# Side-chain replacements in a minibinder against a CheW-like domain

The target is a bacterial CheW-like domain-containing protein.

Target sequence: MEFVLFIVGSIHFGIKLEDVIEIFDAPQMIGHRFLFRDNDLDVVYLSALFGIEDDFGQPQGDSISGRIATTEKKNIIVSRINGVEKAVVVDNVSEIKRIEPSQIKKLPELIQSLVRAKCFWGAVKEGDRLRLLVDMNGLE

Starting binder sequence: NEEEEERRRIKRRMIFMLLRELFEVIKAFKSSSSSSSFFIILIILMFYVEDYLEELGDEEDEDAVKAYEEVKKELRKAL

Computed backbone of the complex, before any changes:
Amino acid sequence: MEFVLFIVGSIHFGIKLEDVIEIFDAPQMIGHRFLFRDNDLDVVYLSALFGIEDDFGQPQGDSISGRIATTEKKNIIVSRINGVEKAVVVDNVSEIKRIEPSQIKKLPELIQSLVRAKCFWGAVKEGDRLRLLVDMNGLE
Amino acid sequence: NEEEEERRRIKRRMIFMLLRELFEVIKAFKSSSSSSSFFIILIILMFYVEDYLEELGDEEDEDAVKAYEEVKKELRKAL
């Protein structure tokens, strides 16, 4: 099974390649919309959704929410989420990798019962590091 | 040998540090019930503890198992 591997903050994630439509380098200015093949897609900042802070300089625009003007380049993963195409902003797309089902650990039982955990369905051990597997349809 | 036993002691200290960190995350989760960041940290820490316990196999660390069960009880109360 092939996965797109990516990073948000210091946390490593993966999503199934079949859930990804396209991957872009993010433009210098990203608003709440992203033009993709004649359609304006809603922009989802995974860092905001997951409550993960960047190293530095999040833009200080509380009153100007949703625009990011940083020196760090980000990536956009265009994905279909519950039938709707959205532009998901992540810090960096690392690679596409084949992961065997036997390498995937299930979430701890107690975590599986949590409503907030619906988007996370497993993890893969990569040396001393864990990578969380995300189901984009669970982001709602 | 001495080197392997020292590695085992270091690993055990690390797991109890993780268990203590997990308690602190649960307490923060209770007081900030809407924060997604604590949820992700909680998942990661639980995976690390579970990985340690699984790695032990037949060489169970009864104190670590018991401590983890107490952590899970506190988490259930927070839910």

All structures and binding changes described here are computed, not measured.

## Helices 2 and 3 of the binder

As a variant of the starting design, Leu45Asn is predicted to be an equally effective binder. Position 45 lies in helix 2, but neither side chain keeps a steady contact with the target. The starting design remains the incumbent, the best design so far.

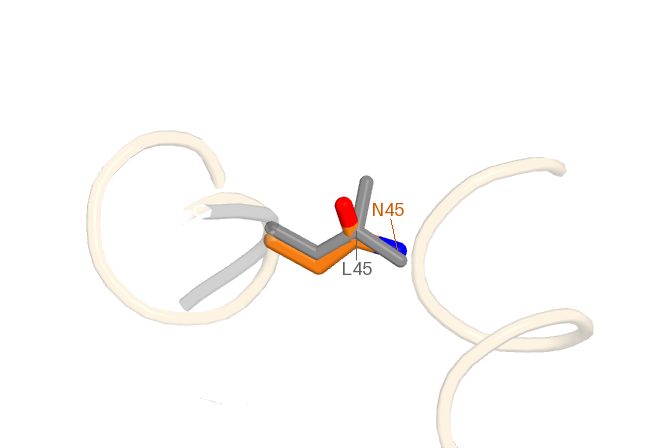
Leu45Asn, with no target residue near enough to draw; close-ups show the old side chain in gray, the new one in orange and target residues in blue. Here and below, any dashes link polar atoms that lie close in one sampled model; the text goes by what most predictions agree on, which may be fewer bonds.

Leu75Val, in helix 3, neither helps nor hurts modelled binding. The shorter valine still reaches target Leu110. Binder Met46 gains contact with that residue while binder Leu42 loses target Ile111, and the incumbent stands.

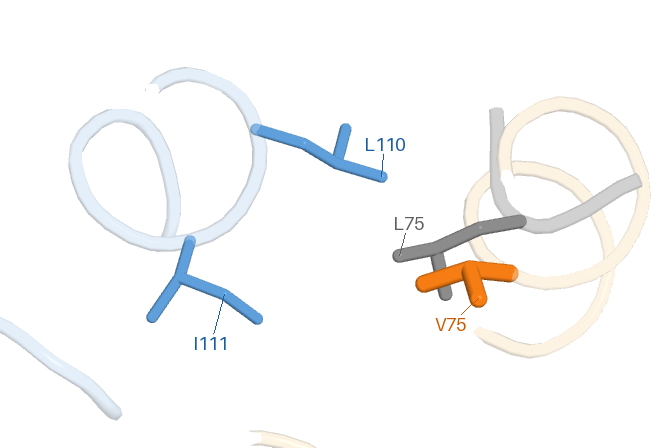
Leu75Val with target Leu110 and Ile111.

For Phe47Val, in helix 2, predicted binding is up. Phenylalanine spreads across target Lys105 to Pro108, Ala123 and Leu130, whereas valine keeps only Pro108 and Leu130. Binder Tyr48 gains a hydrogen bond to the backbone of target Leu130, although binder Leu42 loses target Ile111. The smaller side chain may let the helix settle more closely, and Val47 is carried forward.

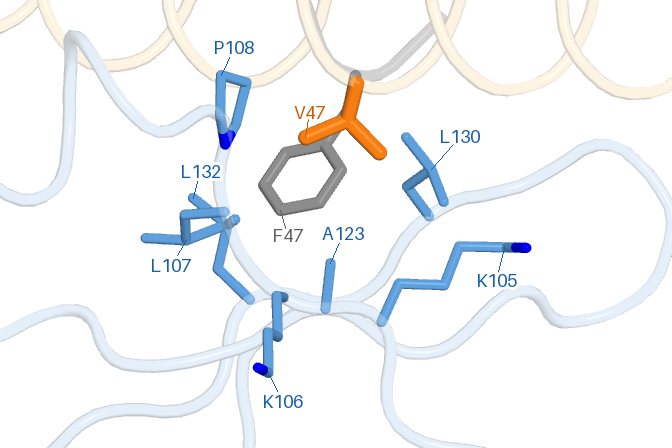
Phe47Val with target Lys105 to Pro108, Ala123, Leu130 and Leu132.

## Beside target Arg116

Phe29Ile, in helix 1, makes for an essentially unchanged binder in the prediction. Phenylalanine only grazes target Arg116, and isoleucine has no lasting contact. Binder Ile44 also loses target Ile11, at no evident cost. Phe29 stays.

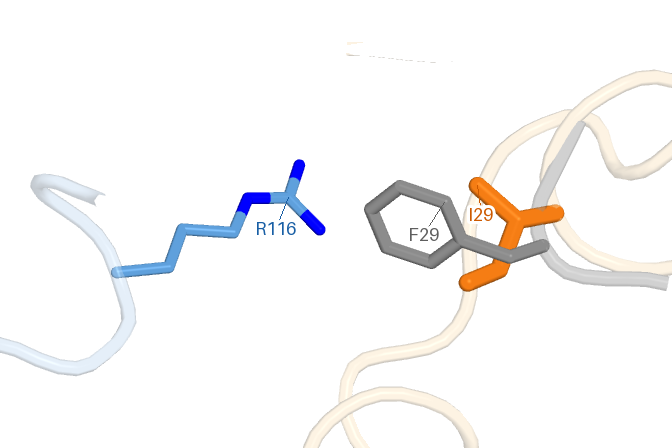
Phe29Ile with target Arg116.

Bearing Phe39Leu, in helix 2, the binder is expected to bind more strongly. The ring lies against target Leu114, Arg116 and Ala117, while leucine retains only Arg116. Binder Ser34 gains a backbone hydrogen bond with that arginine, so removing the ring may give the neighboring loop room to approach. Leu39 joins the incumbent.

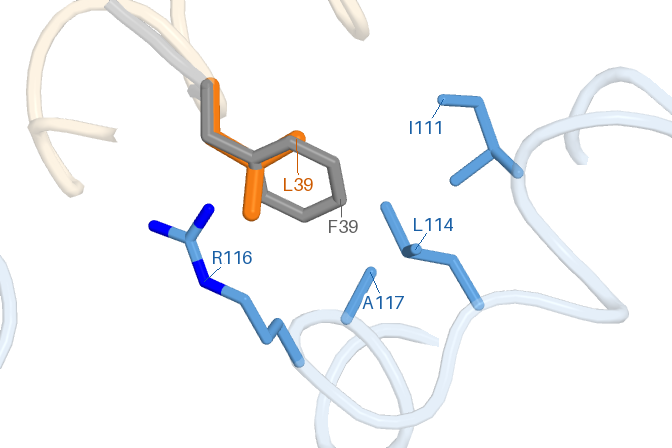
Phe39Leu with target Ile111, Leu114, Arg116 and Ala117.

## Charged and hydrophobic contacts along the helices

Together, Asp51Asn in helix 2 and Lys72Glu in helix 3 sharply reduce predicted binding. Aspartate forms salt bridges with target Lys105 and Lys125, whereas neutral asparagine offers only a hydrogen bond to Lys105. Position 72 just brushes target Leu110 in either form. Binder Ser36 and Ser37 also lose their hold on target Phe50, and the bond to target Arg116 shifts from binder Ser34 to Ser35. The lost charge pairing is the likeliest cause, but the step does not separate the replacements. Neither is kept.

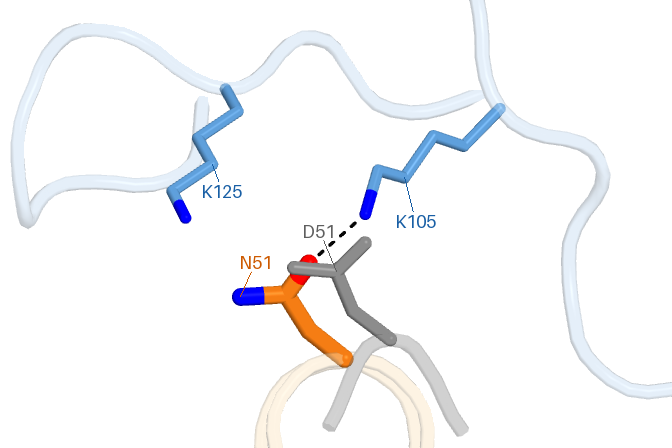
Asp51Asn with target Lys105 and Lys125.

The variant carrying Ile40Phe in helix 2 and Leu79Arg at the C-terminus is predicted to be a weaker binder than the incumbent. Isoleucine sits against target Ile11, Phe50 and Phe120, and phenylalanine extends this to Phe13, Ile52 and Leu132. However, the backbone hydrogen bonds from binder Ser37 to target Phe50 and from binder Ser34 to target Arg116 disappear. Arginine meanwhile gives up the hydrophobic contacts of Leu79 with target Leu110 and Leu114. Crowding at position 40, the loss at 79 or both could be responsible, and the pair is dropped.

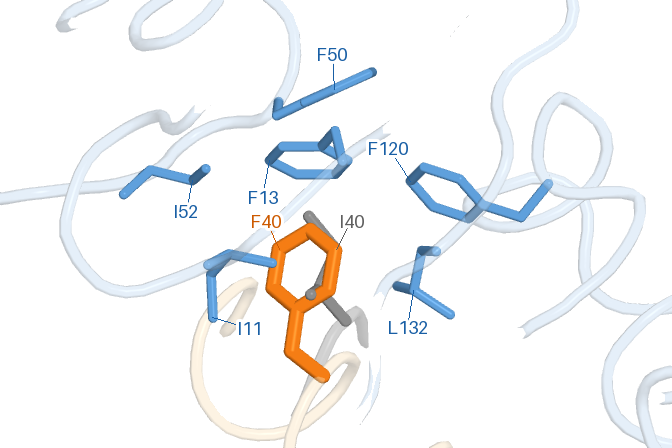
Ile40Phe with target Ile11, Phe13, Phe50, Ile52, Phe120 and Leu132.

Val47Trp hurts computed binding severely. Valine in the incumbent meets target Pro108, Ala123 and Leu130, while tryptophan meets Lys105 and Leu130. Binder Ile44 loses target Leu132, Met46 loses target Leu110, and Ser34 loses its bond to target Arg116. Since valine also outperforms phenylalanine, the site appears too tight for an aromatic ring. Val47 stays.

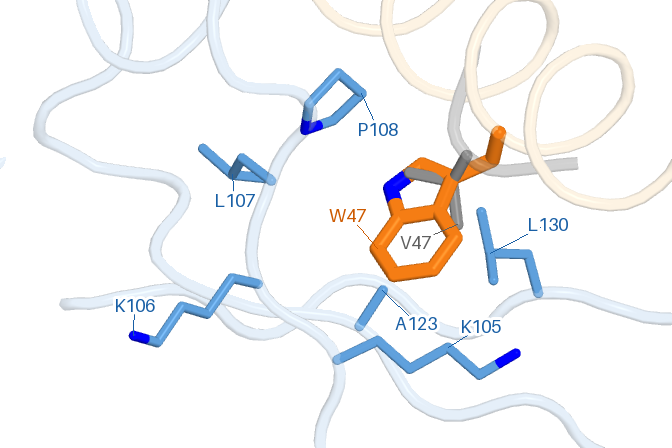
Val47Trp with target Lys105 to Pro108, Ala123 and Leu130.

With Leu39Met, predicted binding is down. The side chain trades target Arg116 for Leu114, and farther along the helix a salt bridge between binder Glu55 and target Lys125 is lost. Flexible, unbranched methionine may seat this end of the helix less well than leucine, which is retained.

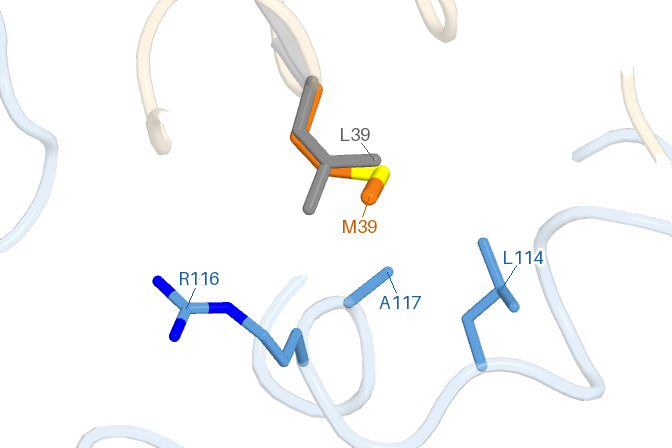
Leu39Met with target Leu114, Arg116 and Ala117.

Ile43Glu, in helix 2, makes for a far worse binder in the model. Isoleucine rests between target Ile111 and Phe120. The glutamate variant cannot be placed reliably on the target, so its contacts are unknown. Burying a carboxylate among nonpolar side chains is usually costly, which probably explains the result. Ile43 stays.

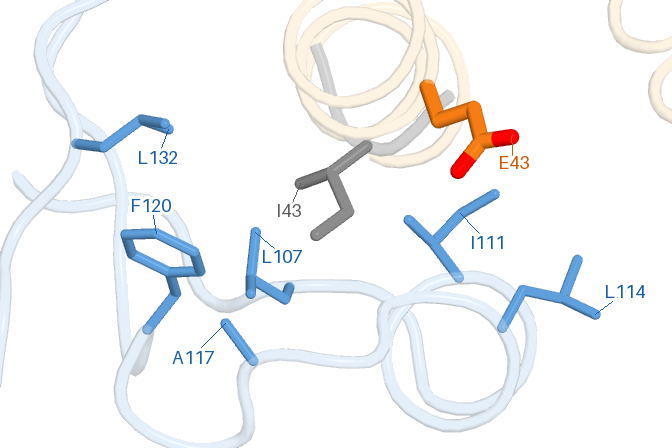
Ile43Glu with target Leu107, Ile111, Leu114, Ala117, Phe120 and Leu132.

## Around target Arg116 and Phe50

With Phe29Met, the binder is expected to bind with about the same strength. Phenylalanine contacts target Arg116 in the incumbent, and methionine only skims it. Binder Ser36 and Ser37 lose target Phe50, while Leu39 gains target Ala117, Ile40 gains target Phe13, and Ser35 replaces Ser34 in bonding to target Arg116. These shifts may offset one another, and the incumbent is unchanged.

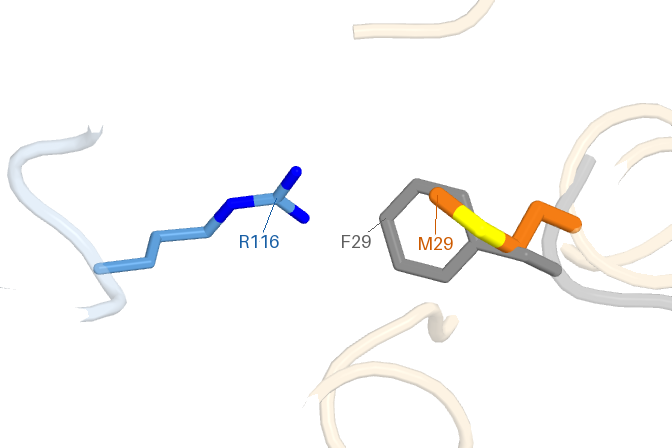
Phe29Met with target Arg116.

Ser37His, near the start of helix 2, boosts predicted binding. Both residues make a backbone-to-backbone hydrogen bond with target Phe50 and touch Gly51, but histidine also reaches Ile52. Its ring plausibly covers more of this target loop without disturbing the bond. His37 is carried forward.

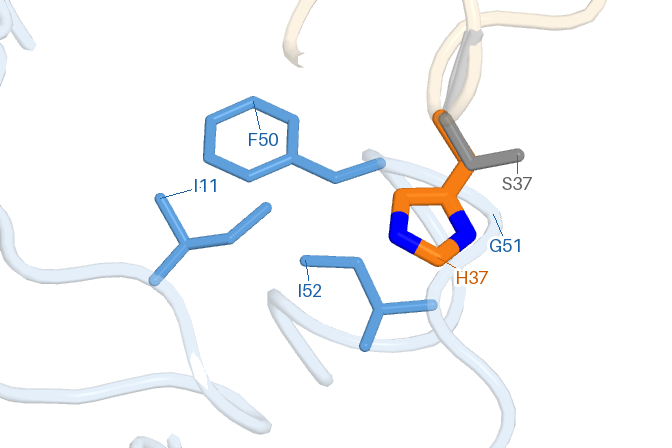
Ser37His with target Ile11, Phe50, Gly51 and Ile52.

## Around target Leu130

Tyr48Met, in helix 2, is computed to be as effective a binder as the incumbent. Methionine keeps the contact with target Leu130 but lacks tyrosine's hydrogen bonds to the backbone of target Asp128 and Leu130. Those bonds seem to add little, perhaps because water can satisfy the same groups. The replacement is not kept.

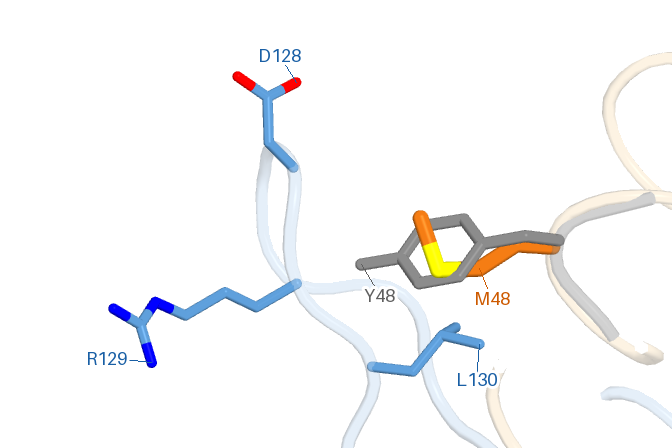
Tyr48Met with target Asp128, Arg129 and Leu130.

Phe38Leu and Tyr48Trp, both in helix 2, together help modelled binding. Position 38 has no steady target contact before or after. Tryptophan gives up tyrosine's hydrogen bonds but lies across target Lys125, Asp128, Arg129 and Leu130, and binder Ser33 gains a backbone hydrogen bond with target Arg116. The broad indole surface is a plausible source of the gain, although neither replacement is tested alone. Both enter the incumbent.

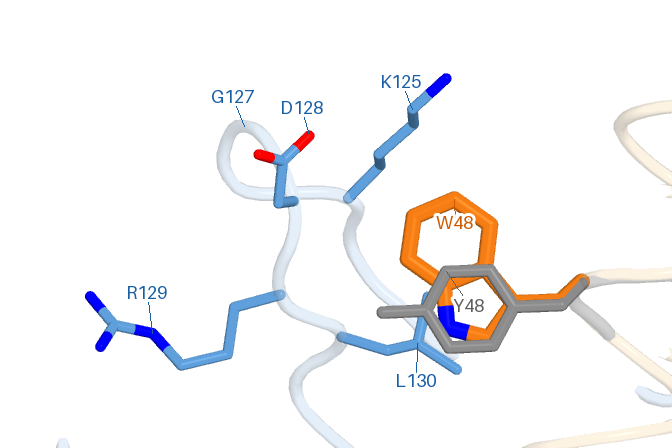
Tyr48Trp with target Lys125 and Gly127 to Leu130.

For Ile44Leu, in helix 2, predicted binding is flat. Leucine keeps target Leu130 and Leu132 and adds Ile11, while binder Ile40 gains target Leu132. This hydrophobic patch apparently accepts either isomer, and Ile44 stays.

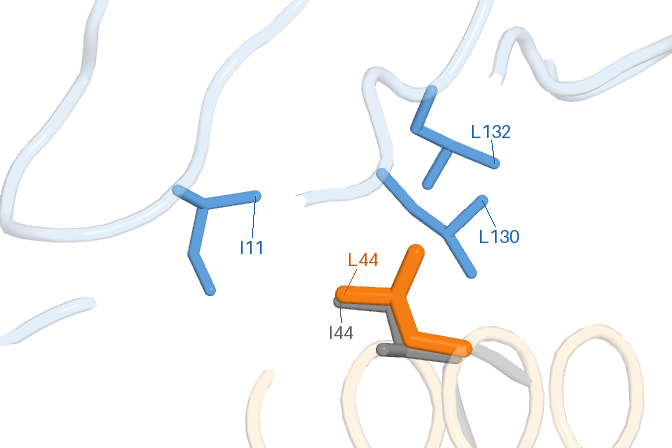
Ile44Leu with target Ile11, Leu130 and Leu132.

## Helix 1 and the start of helix 2

Glu24Arg, in helix 1, leaves the binder about as good as before in the prediction. The charge is reversed, but neither residue engages the target. The incumbent stands.

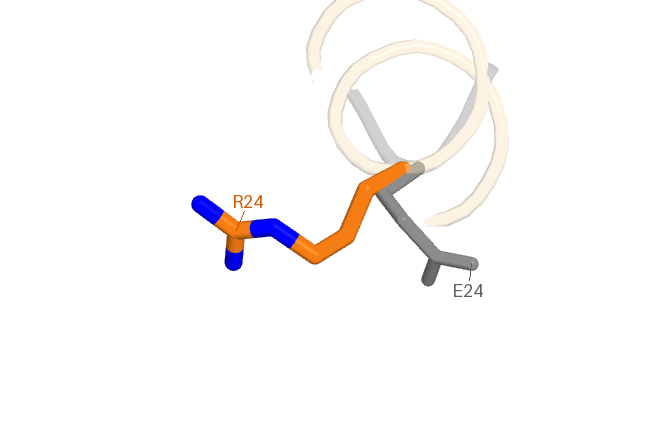
Glu24Arg, with no target residue near enough to draw.

Bearing Arg8Val, also in helix 1, the binder is predicted to bind with essentially unchanged strength. Neither the charged side chain nor the small hydrophobic one makes a steady target contact, and Arg8 stays.

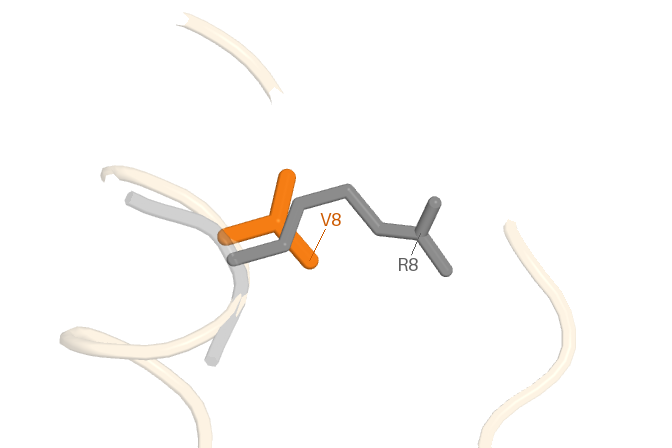
Arg8Val, with no target residue near enough to draw.

Leu39Ile reduces computed binding. Leucine in the incumbent touches target Leu114 and Arg116, whereas isoleucine touches only Arg116. Binder Ser33 loses its backbone bond to that arginine, and new hydrogen bonds from binder Ser34 to target Arg116 and from binder Ser36 to the backbone of target Leu49 do not compensate. With phenylalanine and methionine also inferior, the site seems to select leucine's particular shape. Leu39 is retained.

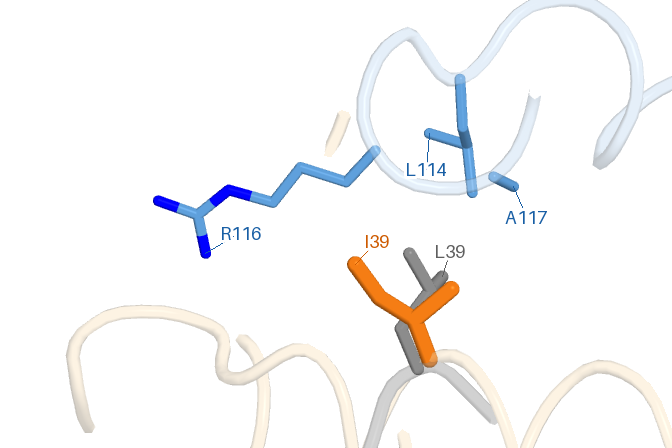
Leu39Ile with target Leu114, Arg116 and Ala117.

## The assembled interface

The best design combines Ser37His, Phe38Leu, Phe39Leu, Phe47Val and Tyr48Trp. It is predicted to bind far better than the starting design, and its interface is modelled with confidence.

Final binder sequence: NEEEEERRRIKRRMIFMLLRELFEVIKAFKSSSSSSHLLIILIILMVWVEDYLEELGDEEDEDAVKAYEEVKKELRKAL

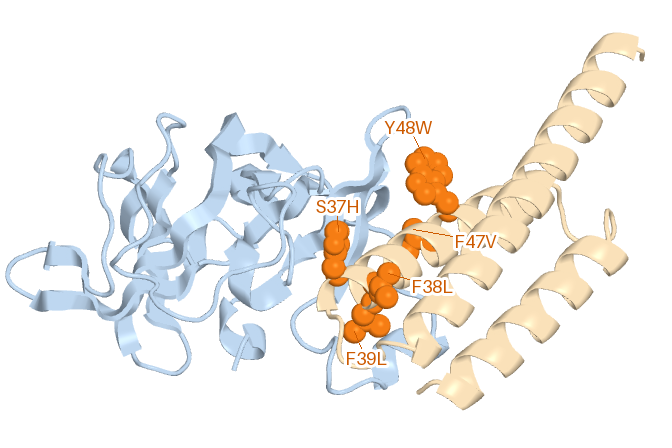
The final complex, with the target in pale blue, the binder in pale orange and side chains that differ from the start as orange spheres.

The predictions favor a binder whose helix 2 presents a fitted hydrophobic face. Binder Ile40 meets target Ile11, Phe50 and Phe120, and Ile43 meets target Ile111 and Phe120. Isoleucine or leucine at 44 covers target Leu130 and Leu132. Size and shape matter, with small valine preferred at 47, against target Pro108, Ala123 and Leu130, and leucine at 39, beside target Leu114 and Arg116.

At the edges, the predictions favor histidine at 37 over target Gly51 and Ile52. They also favor tryptophan at 48 across target Lys125 to Leu130, though only as tested alongside Leu38. Support for keeping acidic Asp51, opposite target Lys105 and Lys125, likewise comes from a paired step. Binder Met46, Leu75 and Leu79 cover target Leu110, and the Ser33–Ser34 loop hydrogen-bonds to target Arg116.

The predictions disfavor a negative charge at 43, aromatic bulk at 47, and phenylalanine, methionine or isoleucine at 39. They also disfavor Asn51 combined with Glu72, and Phe40 combined with Arg79. The replacements tried at 8, 24, 29, 45 and 75 make little predicted difference.